# Substitutions in a minibinder against pyroglutamyl-peptidase I

The surface that the binder covers on pyroglutamyl-peptidase I from Bacteroidales consists mainly of strands and loops, and mixes hydrophobic side chains with polar and charged ones.

Target sequence: MTGFEPFGGHPENVSWEVARRVSCRSADGLELAVELLPVSFTRVAHSLHKAVERHAPDVVIMLGQSALTDRVKLERVALNLMDSAMGDNDGYKPNEEPIYSGENNALFTTLPIKRLHAAIVEEGIPAKISNSAGVYVCNRLYYEALRMCRCGAMQALFIHLPLYEEQTTTNSEARRMPMADMVKTIEKIINEVTKDE

Starting binder, 79 residues: QIPIDEALRAFFNLSENLRAMEEFAKLIDEKMDEGDADYMTPEDLKQILDKLEAMIDSGEIKSDVSREVIEQMKEEFGL

Predicted structure:
């Protein structure tokens, strides 16, 4: 499971806070590794490859923060596109640039996102299936993970999370969700995907 | 009913413009901002394609070939 370092003037990132809490609560017999990733178009792929090499995972769950959502977003697809006027934490600002020139335009998760969505909503937690993960570092990471999945039996899913209610932010309009609901969501997703193994 | 993943895959297979693909996906998300987002109606797809074409007409999307993709989508899904 992965989370991101802070970015965009935010002093915290919910994705890492959730990943860390889920890791502390994981049951015996579950092999769960967590990795903190850079918010960098140029460095995130190498960091992912090192994590996959280190842990040899069957499933990669990637978490990201979105101030624009009031619910859990399950990302269906990653696009072969980078575009950011804000830039990443290294100051790189791609302008409608392909991730890998001449490769697949889009890559789709093979995880059962409809079943996962239903399981979350059954817990009373607001969630949706999203068709655009954006074109920032989150999508860059997701495309890389799905690209690696094509070479074997590994599966991957990217999940966008709102900020948590007590989270420190400079954005007064940021959308929020209870931390407990997000932790419960990720634990539910992990349980659903391990049933298939 | 039209599976959203089929519409996405069809558009992504036909399009050579990555920006147009992102805008198509965003338009689906805007239209289908409800709980179960696995299906849309033919009318929903038609409205999404019409809006995408208007964005091309206004120059908001830089893509000379995307009109042909829109017409192929309409033909493929019986619109």
């Amino acid at each position: 499971m992965t989370g991101f370092e802070p970015f965009g003037g935010h002093p915290e990132n919910v994705s890492w806070e959730v990943a860390r809490r889920v890791s502390c609560r994981s049951a015996d017999g579950l092999e769960l590794a967590v990795e903190l990733l850079p918010v960098s178009f140029t460095r995130v792929a190498h960091s992912l490859h090192k994590a996959v090499e280190r842990h040899a995972p069957d499933v990669v769950i990637m978490l990201g923060q979105s101030a624009l959502t009031d619910r859990v977003k399950l990302e269906r697809v990653a696009l072969n596109l980078m575009d950011s006027a804000m830039g990443d934490n290294d100051g790189y600002k791609p302008n409608e640039e392909p991730i890998y020139s001449g490769e697949n335009n889009a890559l789709f998760t093979t995880l059962p996102i409809k079943r996962l969505h239903a399981a979350i909503v059954e817990e009373g937690i607001p969630a949706k299936i999203s068709n655009s993960a954006g074109v920032y570092v989150c999508n860059r990471l997701y495309y890389e993970a799905l690209r690696m999945c094509r070479c074997g039996a590994m599966q991957a899913l990217f999940i966008h999370l709102p900020l948590y209610e007590e989270q420190t932010t400079t954005n007064s309009e940021a959308r929020r969700m209870p931390m407990a609901d997000m932790v419960k969501t990720i634990e539910k997703i992990i349980n659903e995907v391990t049933k298939d193994e | 009913q039209i599976p959203i993943d089929e519409a996405l895959r069809a558009f992504f297979n036909l399009s050579e413009n990555l920006r147009a693909m992102e805008e198509f996906a965003k338009l689906i998300d805007e239209k289908m901002d409800e709980g179960d987002a696995d299906y849309m109606t033919p009318e929903d797809l038609k409205q999404i394609l019409d809006k995408l074409e208007a964005m091309i007409d206004s120059g908001e999307i830089k893509s000379d070939v995307s009109r042909e993709v829109i017409e192929q989508m309409k033909e493929e899904f019986g619109l």

All structures and binding outcomes here are computed predictions, not measurements. Each trial modifies the incumbent, the best design so far.

## Trial 1: L8S+D29T+G35T

After L8S+D29T+G35T, the binder is predicted to hold the target far more loosely than the starting design does. Originally, binder L8 rests against target F108 and N131, D29 hydrogen-bonds to the target's S130–S132 segment, and G35 grazes target H117. The variant cannot be placed reliably, so its contacts are unknown.

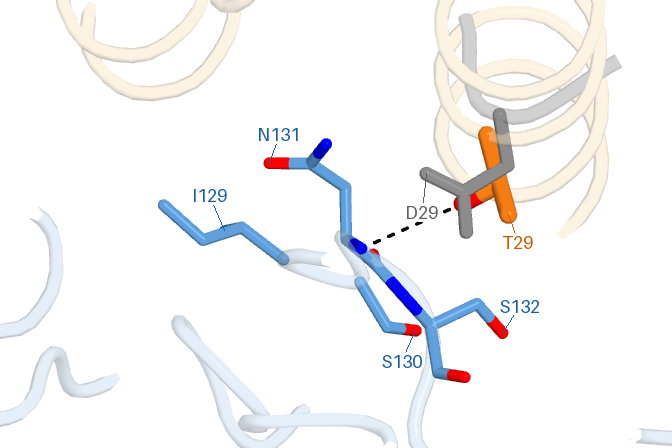
D29T beside target I129–S132, with the old side chain gray, the new one orange and target residues blue. These views use one predicted model apiece and draw its polar contacts as dashes; the discussion ignores those that don't recur across predictions.

## Trial 2: R9F+S15T+D38N

Carrying R9F+S15T+D38N, the binder is essentially unchanged in predicted binding, and the incumbent stays. F9 largely loses arginine's contact with target F108, while T15 keeps the backbone hydrogen bond to target N105. N38 gives up salt bridges to target R76 and K114, which appear dispensable or compensated.

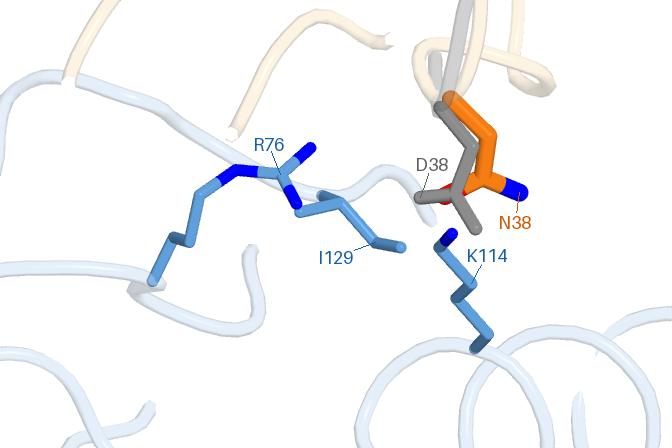
D38N with target R76, K114 and I129.

## Trial 3: R19Y+I28L

With R19Y+I28L, the modelled complex seems far more loosely bound. Y19 still touches target E96 but lacks arginine's salt bridges to target D83 and E96, while position 28 remains marginal. The lost charge is a plausible cause, although binder A25 and A37 also lose contacts.

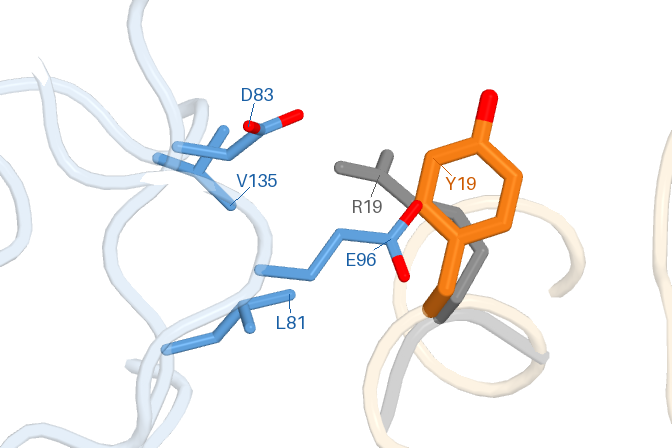
R19Y with target L81, D83, E96 and V135.

## Trial 4: S15N+L18H+D38R

The predicted effect of S15N+L18H+D38R is to weaken the interaction. Binder L18 nestles among target N80, L81, P98 and N105, of which the more polar histidine retains only L81. R38 brings a positive charge close to target K114, and N15 preserves the backbone bond. Both poorer packing and repulsion may contribute.

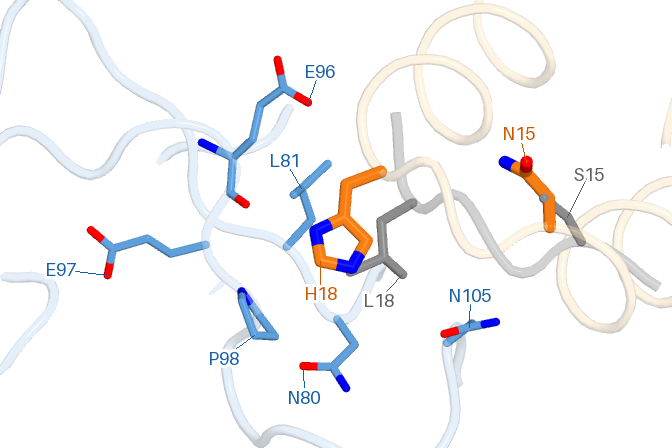
L18H+S15N with target N80, L81, P98 and N105.

## Trial 5: A37P+E71R

After A37P+E71R, the binder is expected to grip more tightly, and it becomes the incumbent. P37 keeps alanine's backbone hydrogen bond to target R76 and adds packing against target H117 and I129. Position 71 makes no lasting contact with either residue, so the proline ring is the likelier contributor.

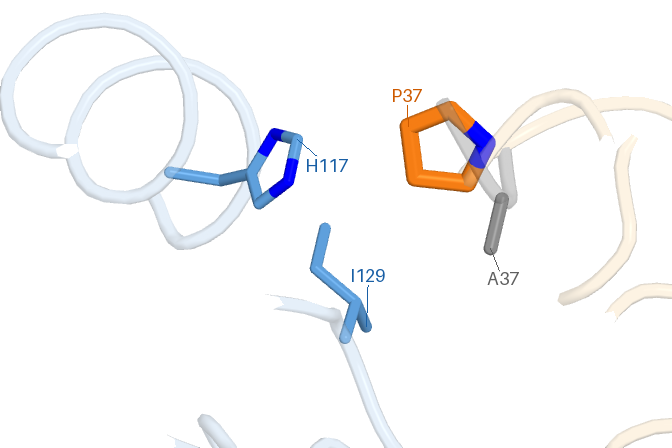
A37P with target H117 and I129.

## Trial 6: L18P+K26E+D29N

Carrying L18P+K26E+D29N, the binder is impaired in predicted binding. P18, a poor helix former, retains only target L81, and N29 loses the hydrogen bond to the target's S132 backbone. E26 gains a hydrogen bond to S132, but binder F12 and E22 lose their bonds to the target.

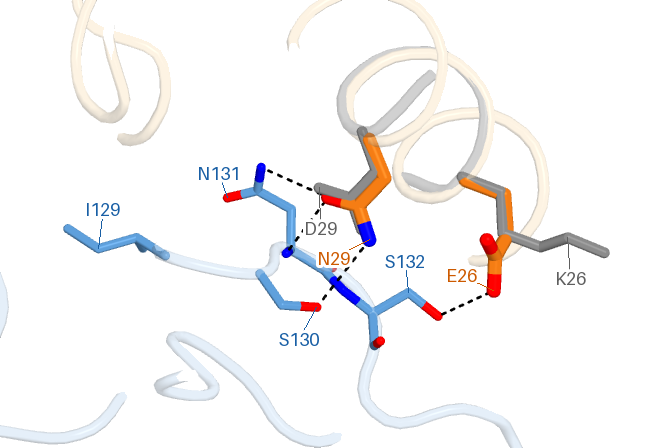
D29N+K26E with target I129–S132.

## Trial 7: D5E+E22Y+D38N

With D5E+E22Y+D38N, the modelled complex seems more tightly bound, and all three substitutions are carried forward. The longer E5 reaches target R76 for a salt bridge and lies against target F108. Y22 trades a hydrogen bond to target S132 for broader packing, adding target L81 and G134 to L79 and V135. An aromatic ring plausibly suits this nonpolar patch better than a carboxylate. N38 loses its salt bridge to R76, while binder Y39 gains a hydrogen bond to target K114.

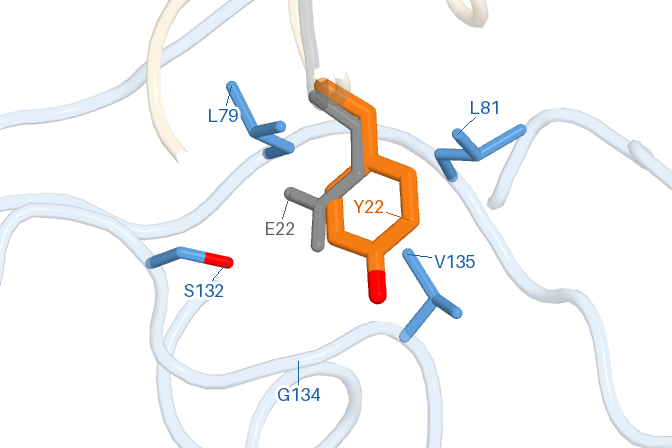
E22Y with target L79, L81, S132, G134 and V135.

## Trial 8: S15A+D33E

S15A+D33E leaves the predicted interaction much as it was, and the incumbent stays. A15 still bonds to target N105 through its backbone, which needs no hydroxyl. E33 loses the salt bridge to target K128 at little apparent cost.

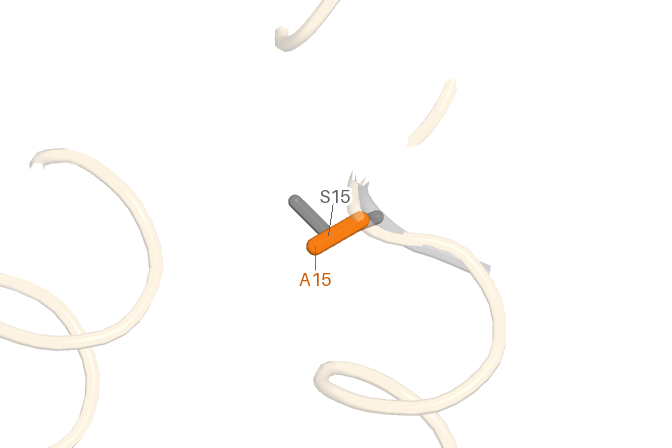
S15A, with no target residue near enough to be drawn.

## Trial 9: A25L+D29Y

After A25L+D29Y, the binder's predicted hold is far looser than the incumbent's. The small A25 lies at the edge of target N131 and S132, beside the hydrogen bonds of binder D29. Bulkier residues may crowd this segment, but no reliable bound structure emerges to confirm it.

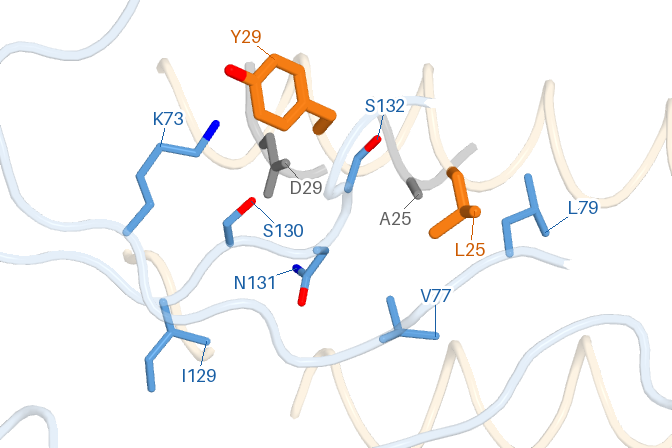
D29Y+A25L with target K73, V77, L79 and I129–S132.

## Trial 10: S15A+E34N+D44E

Carrying S15A+E34N+D44E, the binder is about level with the incumbent in computed binding and does not replace it. A15 again keeps the backbone bond to target N105, and positions 34 and 44 have no persistent target contact before or after.

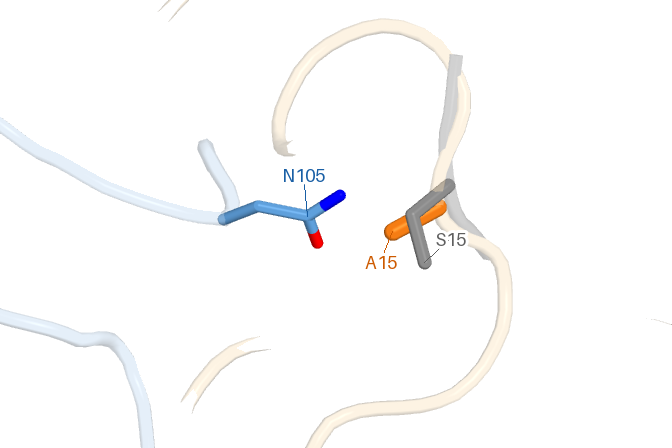
S15A with target N105.

## Trial 11: D29T+P37L

With D29T+P37L, the modelled complex seems much more loosely bound. T29 still hydrogen-bonds to target N131, but no longer to target S130 or the S132 backbone. L37 keeps proline's contacts, so suspicion falls on the neutral, branched threonine, which cannot reproduce a carboxylate's hydrogen bonding.

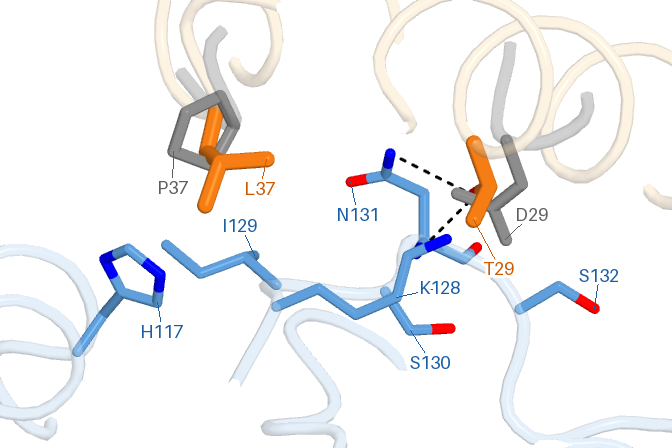
D29T+P37L with target H117 and K128–S132.

## Trial 12: F12W+K26L

The computed consequence of F12W+K26L is a weaker interaction. W12 keeps target A106 and F108 but exchanges target L79 for V77, and L26, like lysine, only brushes target S132. The larger ring may fit less well, though the contacts give no clear explanation.

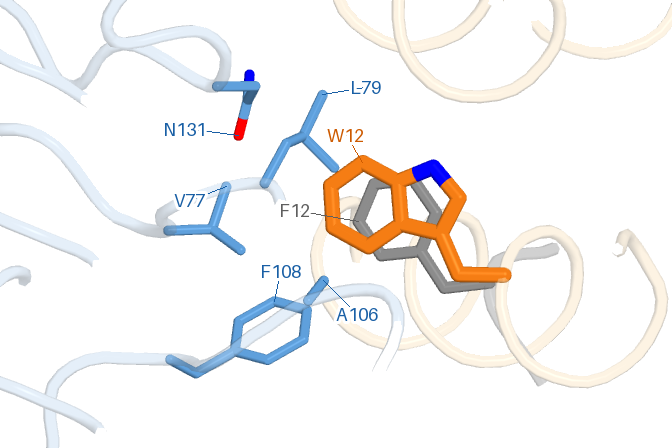
F12W with target V77, L79, A106, F108 and N131.

## Trial 13: M21A+K31V+V65K

After M21A+K31V+V65K, the binder is predicted to hold on more tightly, and it becomes the incumbent. A21 gives up methionine's packing against target N105 and only skims target L79, while positions 31 and 65 stay out of steady contact. The contacts do not account for the gain.

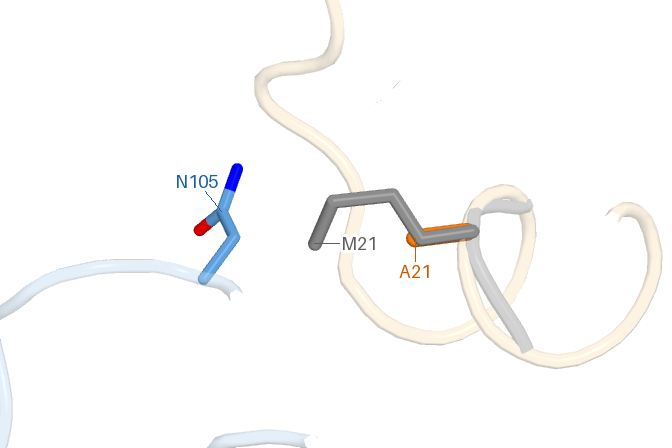
M21A with target N105.

## Trial 14: L8F+A21I+P37I

Carrying L8F+A21I+P37I, the binder is severely impaired in predicted binding. F8 adds contact with target V77, and I21 reaches target N105. However, I37 loses both the packing against target H117 and I129 and the backbone bond to target R76, which also parts from binder E5. The added bulk may shift the binder on the surface.

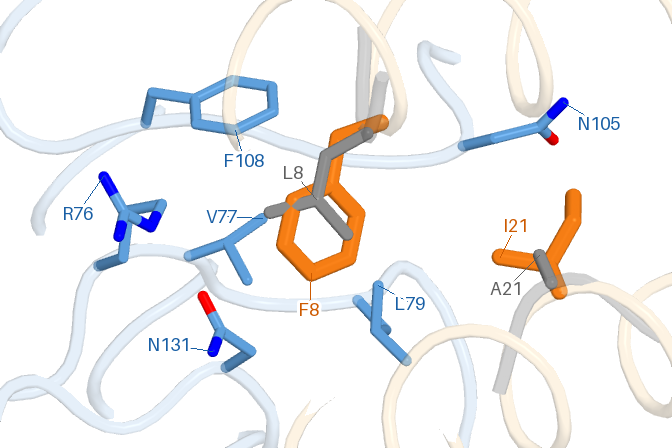
L8F+A21I with target R76, V77, L79, N105, F108 and N131.

## Trial 15: F12L+P37L

With F12L+P37L, the modelled complex seems more loosely bound. L12 touches target L79 where the incumbent's F12 now meets target V77, and L37 exchanges target I129 for K128. Losing the aromatic ring beside target F108, or proline's rigidity, could be responsible.

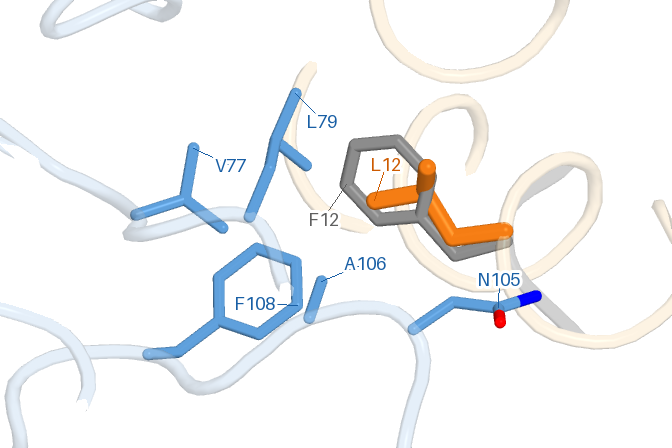
F12L with target V77, L79, N105, A106 and F108.

## D5E+M21A+E22Y+K31V+A37P+D38N+V65K+E71R

The best design combines trials 5, 7 and 13 and is predicted to bind far better than the starting design.

Final sequence: QIPIEEALRAFFNLSENLRAAYEFAKLIDEVMDEGDPNYMTPEDLKQILDKLEAMIDSGEIKSDKSREVIRQMKEEFGL

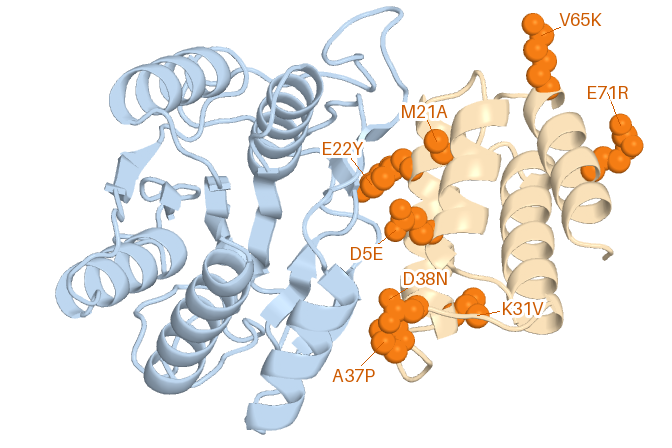
The final complex, with the target pale blue, the binder pale orange and the substituted side chains as orange spheres.

Because substitutions arrive in groups, preferences at single positions are inferences. The predictions favor aspartate at binder position 29, bonded to target S130–S132; every variant replacing it fares worse. They also favor fitted hydrophobic packing: binder L8 and F12 on target F108, L18 between target L81 and P98, Y22 across target L79 and V135, and P37 against target H117 and I129. Complementary charges accompany this packing, with binder E5 facing target R76 and binder R19 facing target E96.

On the binder, position 15 tolerates serine, threonine or alanine, 38 accepts neutral asparagine, and alanine serves at 21 and 25. The predictions argue against extra bulk at 25 and 29, histidine or proline at 18, loss of the charge at 19, and a positive side chain at 38 beside target K114.